Designing a minibinder against FMN reductase

The target is FMN reductase from Alphaproteobacteria.

Target sequence: MRVVGIGGTLRAGSSSERLGRAVLAACEVRGASVRMFDGPHLAQLPHFDPAMPDRSPAEAELVEAVRTADALVIASPGYHGGVSGLVKNAIDLLEDLRGDARPYFDGRPVGLIVSAAGWQAGGVTLAALRGIVHAMRGWPTPIGLAVNSIEQKPFDAEGNLAETGISAAVEAMADQLMQGVRPGA

Starting binder sequence: GPPTQRDRDLDAFLENRLQNLLDRMEEAERMYANGEIGTEQFAYEYGLLADEAQITADELQKRAERYAQ

In silico complex, binder last:
Amino acid sequence: MRVVGIGGTLRAGSSSERLGRAVLAACEVRGASVRMFDGPHLAQLPHFDPAMPDRSPAEAELVEAVRTADALVIASPGYHGGVSGLVKNAIDLLEDLRGDARPYFDGRPVGLIVSAAGWQAGGVTLAALRGIVHAMRGWPTPIGLAVNSIEQKPFDAEGNLAETGISAAVEAMADQLMQGVRPGA
Amino acid sequence: GPPTQRDRDLDAFLENRLQNLLDRMEEAERMYANGEIGTEQFAYEYGLLADEAQITADELQKRAERYAQ
Repeated sequence: MRVVGIGGTLRAGSSSERLGRAVLAACEVRGASVRMFDGPHLAQLPHFDPAMPDRSPAEAELVEAVRTADALVIASPGYHGGVSGLVKNAIDLLEDLRGDARPYFDGRPVGLIVSAAGWQAGGVTLAALRGIVHAMRGWPTPIGLAVNSIEQKPFDAEGNLAETGISAAVEAMADQLMQGVRPGA
Repeated sequence: GPPTQRDRDLDAFLENRLQNLLDRMEEAERMYANGEIGTEQFAYEYGLLADEAQITADELQKRAERYAQ
């Protein structure tokens, strides 16, 4: 059971990246092997070019990890009604999987994490990201995480996940990710 | 079966999310009625918020049914 996370920003310690790691850790406790493609990895990816004949090692590593994944976690800040450009570029690279037996996210659950300024931005962005997952033939887990970065501080000053509701949602997303890979996979 | 403490924490999280989504939908209705946003912006924002609210409400209902078993 392999769970692959994609998420990060150019800023160290972003809430979306840290929540993505928390969900992966919860999946690992449940027996998954996990891999996170974080901000530094995503920053190495050139602008996606569908005509490029050779992929860099950073690109190839991401594509192969997703090819063999049983479930995914996508964590992004919400900008302008959607995911960040950094995360979207990584998602676009998965066009390389279009010819696979399981193209893109086909047959796989995807946990979605958004950190955005305000409840409207969080809700709109989470719903839009579910649309991207559906277009990539994946199934977003019913539990999604939209964190209002203005009103919520999920992690305390020591870096621990301190918000009990968000912590419970992290555990529930992990349960849904692990359940979603068994039947019909 | 009865909810565990983790179940109660998750249900509280989902109920709060649902309330926030409904509040943002009401705000969008007020802004549209007052002419602060146009029809296309209203339809887009309201539709996405309503979709997420429906998913949240469905999850709460499914969990409540499980507790009753």

Nothing here rests on a binding measurement: every structure and outcome is a prediction.

1. R17S and R24Q together outperform the starting design in silico by a wide margin and become the baseline. On the binder's first helix, Arg17 hydrogen-bonds to the backbone of target Gly144 but lies near another positive charge, target Arg130. Ser17 makes no steady contact, and binder Leu14 loses its contact with target Ile143. Binder Gln24 rests against target Trp119 and Gln120, as the arginine does. Relief of charge repulsion plausibly outweighs the lost contacts, though neither edit is tested alone.

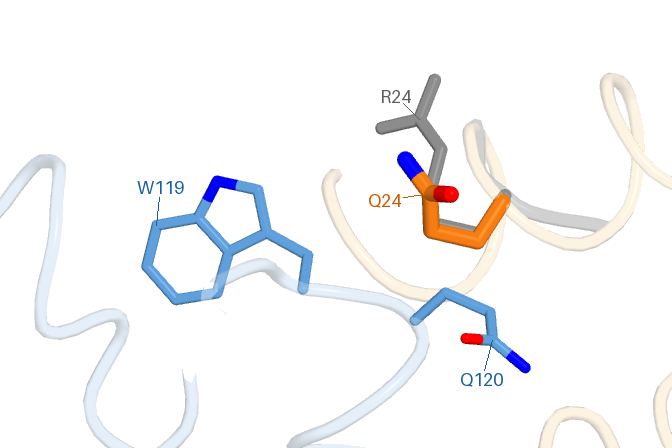
R24Q beside target Trp119 and Gln120, with the old side chain in gray, the new one in orange and target residues in blue. Throughout, dashed lines are the polar contacts of just the one model drawn; some don't hold up in repeat predictions, and the text doesn't count them.

2. L10W with E52K scores far below the baseline. In the baseline, binder Leu10 nestles among target Ile143, Ala168, Ala169 and Ala172, while Glu52, on the binder's second helix, lies against target Leu126 and forms a salt bridge with Arg130. The variant cannot be placed reliably on the target, so its contacts are unknown. Tryptophan may be too bulky for the alanine patch, and lysine would face a like charge.

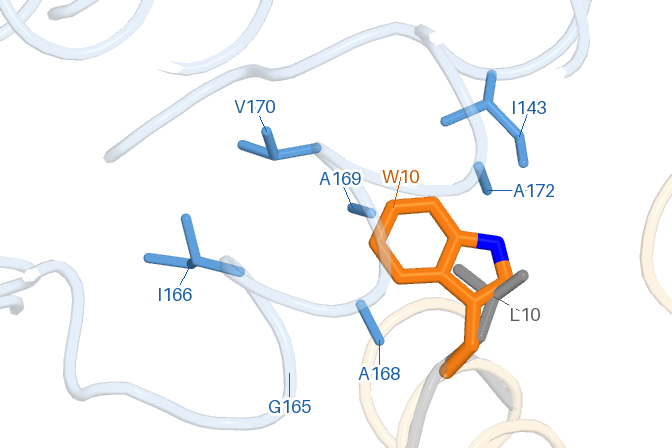
L10W overlaid on the baseline pose, among target Ile143, Ala168, Ala169 and Ala172.

3. G47E and I55Q are predicted to be tolerated, with no clear gain, so the baseline stays. Binder position 47 makes no lasting contact as glycine or glutamate. Binder Ile55 leans on target Arg130 and Pro142, and Gln55 keeps the first contact while hydrogen-bonding to the proline's backbone. Trading a nonpolar contact for a polar one appears to come out about even here.

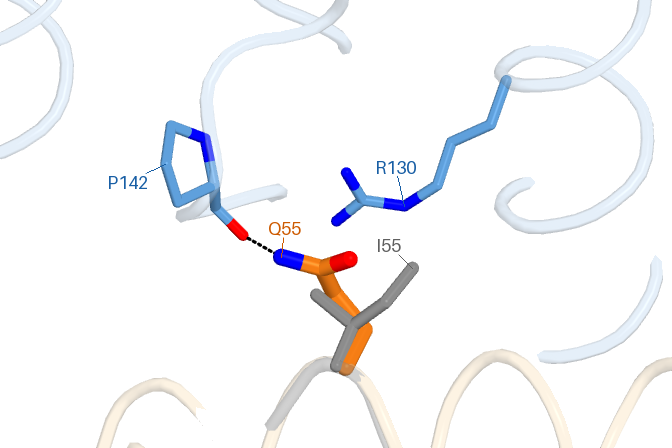
I55Q with target Arg130 and Pro142.

4. Predicted affinity decreases sharply with R6K, L10F and Y44Q. The baseline's Arg6 sits near target Arg30, a pairing of like charges that lysine would preserve, and its Tyr44 only grazes target Gly81. Phenylalanine puts a rigid ring where binder Leu10 fits against target Ile143 and the alanine patch. No dependable binding arrangement emerges. Crowding at position 10 is a reasonable suspect, but the other edits may contribute.

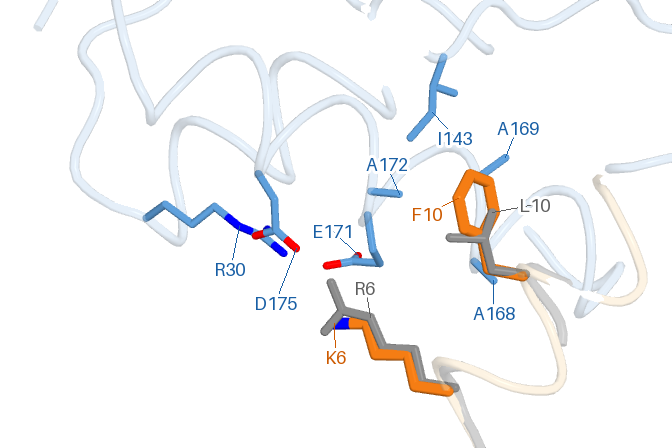
L10F and R6K near target Arg30, Ile143, Ala168, Ala169, Glu171 and Ala172.

5. The combination of L10F, L49M and E59R is predicted to be severely damaging. Besides replacing Leu10, it alters binder Leu49, which covers target Gly123 and Val124, and reverses the charge of binder Glu59, which touches target Ile143 and hydrogen-bonds to Gln176. The variant's position on the target is uncertain. An aromatic residue at position 10 again accompanies a large loss, although the two edits on the second helix could also be responsible.

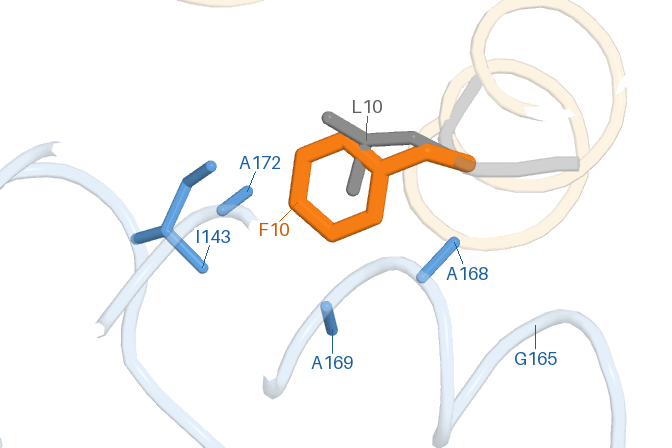
L10F superimposed on the baseline pose, with target Ile143, Gly165, Ala168, Ala169 and Ala172.

6. D9F, S17Q and R66S score level with the baseline and are not kept. Binder Phe9 settles against target Thr164, which Asp9 only brushes, and binder position 66 has no steady contact either way. Unlike serine, binder Gln17 reaches the backbone of target Gly144 and Ala146 and forms hydrogen bonds. Elsewhere, binder Gln24 gains a hydrogen bond to the backbone of target Trp119, and binder Glu52 adds packing against target Arg130. However, binder Phe13 and Ile55 lose touch with target Leu145 and Pro142, respectively, so gains and losses may cancel.

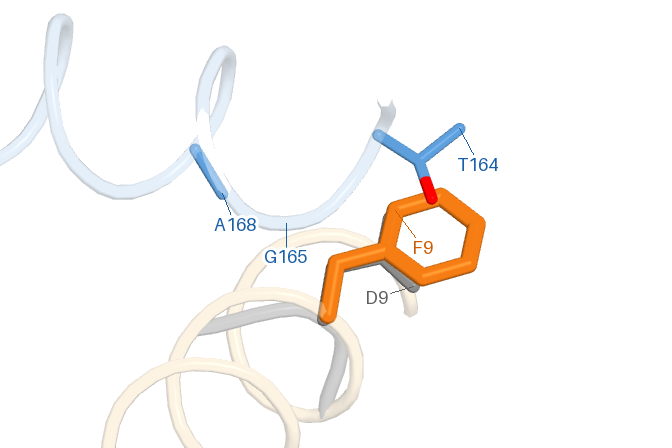
D9F beside target Thr164, Gly165 and Ala168.

7. With R6K, E45S and E52L, the design is predicted to bind much worse. The edit at binder position 6 conserves charge, and the baseline's Glu45 only skims target Gln120. Leucine at binder position 52 might still suit target Leu126, but it cannot form glutamate's salt bridge with Arg130. That loss is a likely cause, though the prediction offers no trustworthy complex in which to check it.

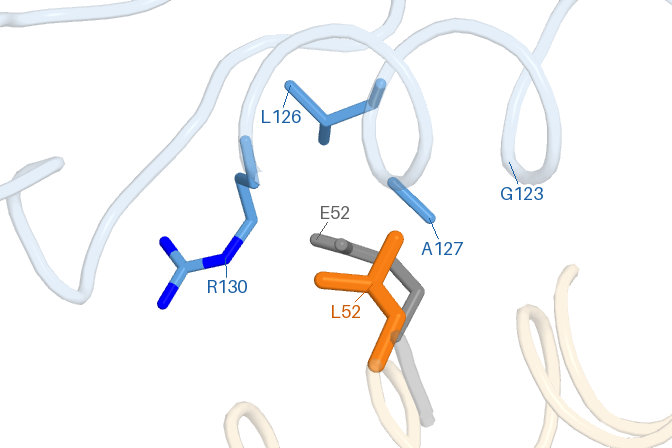
E52L with target Gly123, Leu126, Ala127 and Arg130.

8. R6K, N20D and Y44H underperform the baseline in silico. Binder Lys6 lightly touches target Ala168, whereas Arg6 sits near target Arg30. Binder Asn20 rests on target Trp119, a contact that Asp20 gives up, and binder His44 loses tyrosine's faint touch on target Gly81. A charged carboxylate may be a poorer neighbor for the tryptophan ring than a neutral amide, but that edit is not isolated.

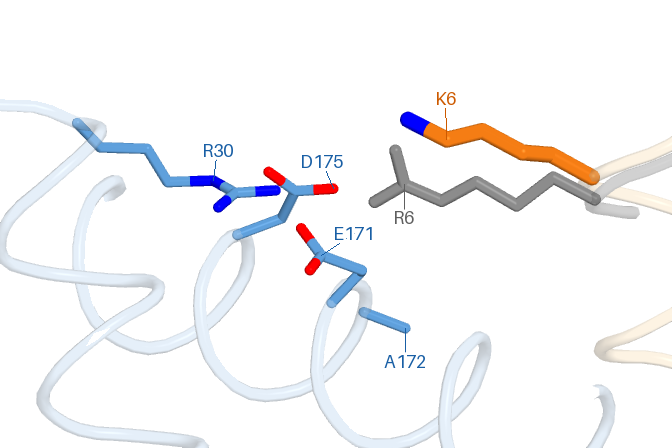
R6K with target Arg30, Glu171, Ala172 and Asp175.

9. A large decrease in predicted affinity follows F13L, N20S and E52A. The baseline's Phe13 spreads its ring across target Leu145, Gly165, Ile166 and Ala169, and leucine offers less surface for that job. Serine shortens the binder side chain that meets target Trp119, while alanine removes the charge that pairs with target Arg130. The variant finds no convincing placement, and the blame cannot be divided among the edits.

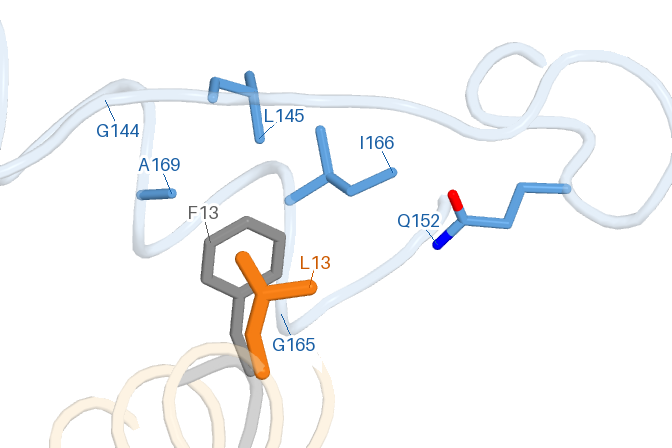
F13L among target Leu145, Gly165, Ile166 and Ala169.

10. R6S plus F13G scores far below the baseline. Serine removes the binder's positive charge near target Arg30, which in principle should ease repulsion. Glycine, however, strips away the whole ring that covers target Leu145, Gly165, Ile166 and Ala169, and it also tends to destabilize helices. No reliable complex is predicted, and the loss of binder Phe13 seems the likelier explanation.

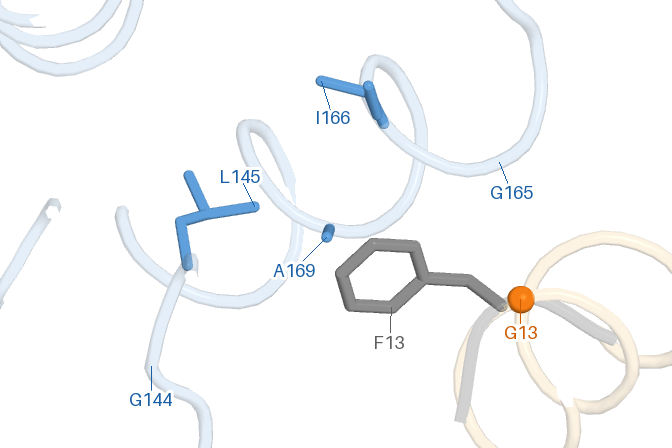
F13G overlaid on the baseline pose, with target Gly144, Leu145, Gly165, Ile166 and Ala169.

11. S17Q, E29K and Y44R are predicted to be advantageous, and all three enter the baseline. Where Ser17 has no steady partner, binder Gln17 hydrogen-bonds to the backbone of target Gly144 and Ala146, and its neutral amide brings no positive charge toward target Arg130. Binder position 29 stays out of contact, and binder Arg44 only grazes target Gly81 and Val124. Binder Glu45 and Glu52 gain packing against target Val124 and Arg130, respectively, while binder Ile55 leaves target Pro142. The hydrogen bonds are an appealing explanation, but they also appear in trial 6 with no net benefit, so the accompanying edits seem to matter.

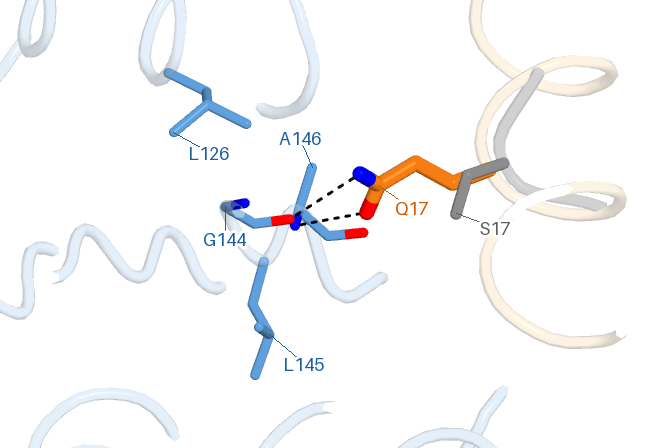
S17Q beside target Leu126, Gly144, Leu145 and Ala146.

12. L10W, Q17Y and L48Y badly underperform the new baseline in silico. Each puts a large ring in place of a smaller binder side chain already in contact: Leu10 on the target's alanine patch, Gln17 along the backbone of target Gly144 and Ala146, and Leu48 against target Ala127. The new contacts cannot be assigned with confidence. These sites may lack room for the rings, and tyrosine is unlikely to reproduce glutamine's hydrogen bonds.

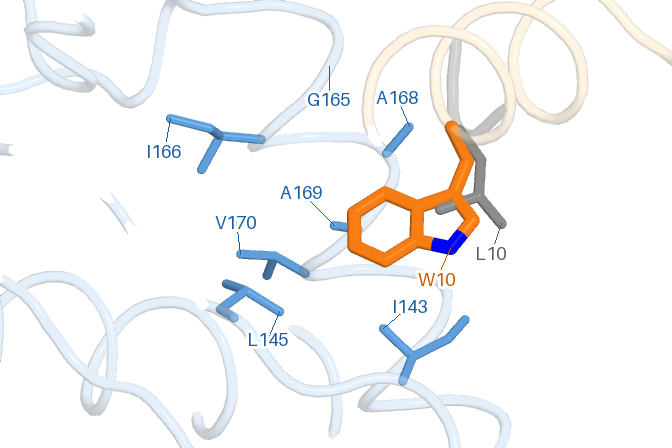
L10W laid over the baseline pose, near target Ile143, Leu145, Ala168 and Ala169.

13. I55M and E59Y leave predicted affinity essentially unchanged and are not carried forward. Binder Met55 lies against target Arg130 as isoleucine does. Binder Glu59 touches only target Ile143 in this baseline, and Tyr59 adds Pro142 and a hydrogen bond to Gln176. Binder Arg6 gains a salt bridge with target Asp175 and a hydrogen bond to the backbone of Glu171, while binder Leu14 takes over from Leu10 on target Ile143. The contacts do not explain why these additions bring no benefit.

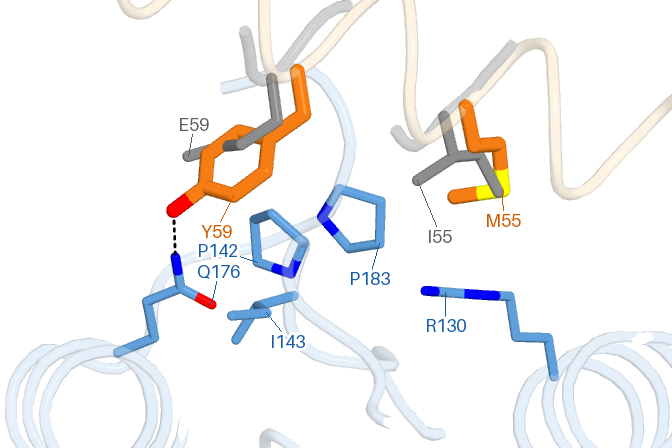
E59Y and I55M with target Arg130, Pro142, Ile143 and Gln176.

14. The variant carrying F13D, L21M and E45S is predicted to bind far worse. In the baseline, binder Leu21 makes only glancing contact with target Gly123, and binder Glu45 rests on target Val124. Aspartate replaces binder Phe13 with a short, charged group that would be costly to bury against target Leu145 and Ile166. This is probably the main problem, though the edits come together and the bound geometry is unresolved.

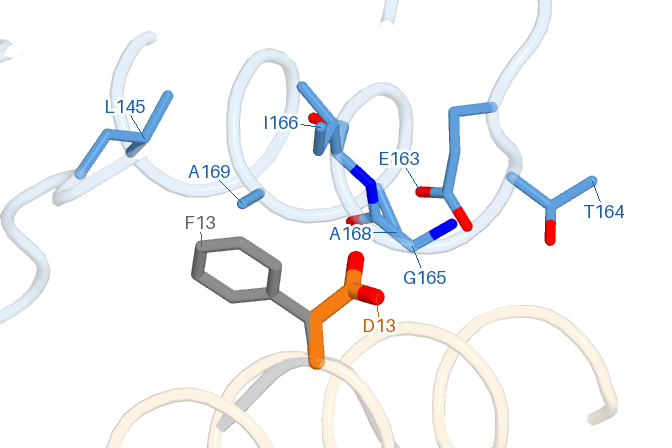
F13D superimposed on the baseline pose, among target Leu145, Gly165, Ile166 and Ala169.

15. M31A, R44Y and E45I score below the baseline. Binder Met31 reaches target Trp119, whereas Ala31 makes no steady contact. Binder Tyr44 merely brushes target Gly81, and binder Ile45 meets target Gln120 instead of Val124. A new salt bridge from binder Arg6 to target Glu171 and renewed contact between binder Ile55 and target Pro142 do not make up the difference. As in trial 8, lost packing around target Trp119 may contribute.

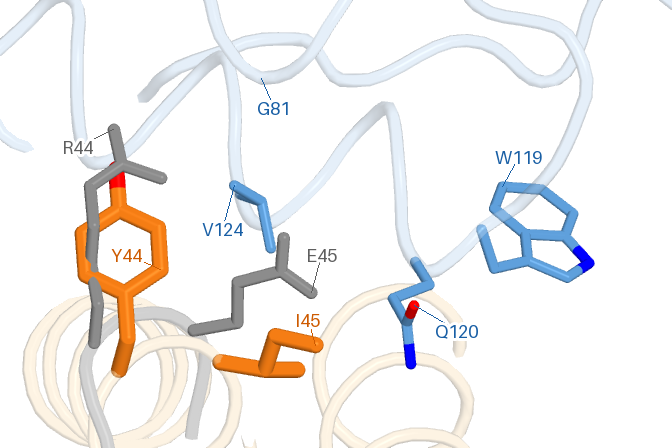
E45I and R44Y near target Gly81, Trp119, Gln120 and Val124.

16. F13H with L21R is predicted to be strongly damaging. Binder His13 keeps only target Gly165 among phenylalanine's partners, losing Leu145, Ile166 and Ala169. Binder Arg21 presses on target Gly123 more than leucine does, but binder Leu10 loses target Ile143 and binder Gln17 loses its backbone hydrogen bonds. The smaller, more polar ring seems a poor match for this hydrophobic patch, although the arginine could also disturb the helix's fit.

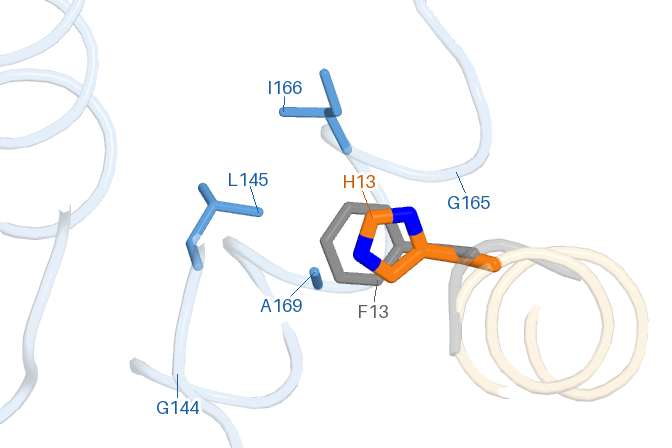
F13H with target Gly144, Leu145, Gly165, Ile166 and Ala169.

The best design overall comes from trial 11. It differs from the start by R17Q, R24Q, E29K and Y44R, and it is predicted to bind far better, with a confidently modelled interface.

Final binder sequence: GPPTQRDRDLDAFLENQLQNLLDQMEEAKRMYANGEIGTEQFAREYGLLADEAQITADELQKRAERYAQ

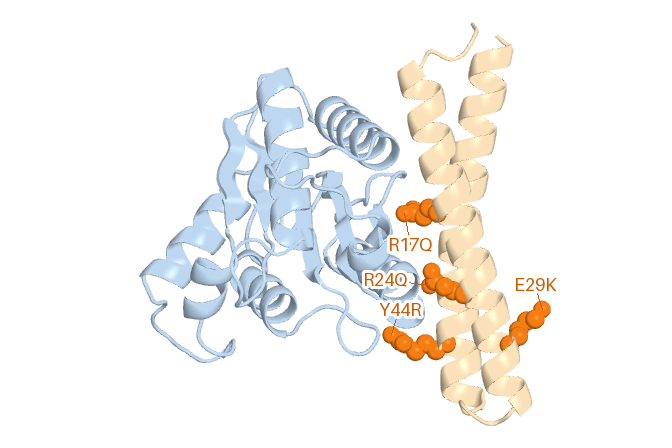
The whole final complex, with the target in pale blue, the binder in pale orange and side chains that differ from the start as orange spheres.

The predictions favor a binder whose first helix lays Leu10 on target Ile143 and the Ala168, Ala169 and Ala172 patch, and Phe13 across target Leu145, Gly165, Ile166 and Ala169. On the binder's second helix, they favor a negative charge at position 52 to pair with target Arg130, with binder Leu48 and Leu49 covering target Ala127, Gly123 and Val124. A neutral polar side chain suits binder position 17, where glutamine can reach the target's backbone, and binder Gln24 and Met31 supply packing around target Trp119. Binder positions 55 and 59 appear more flexible, accepting glutamine or methionine at the first and tyrosine at the second.

The predictions disfavor aromatic bulk at binder position 10, smaller or more polar replacements for Phe13, and loss of the Glu52 carboxylate. Positive charge near target Arg130 and reduced packing on target Trp119 also look worth avoiding. Each preference is inferred from edits made in combination, and those at binder positions 10, 13 and 52 have the most consistent support.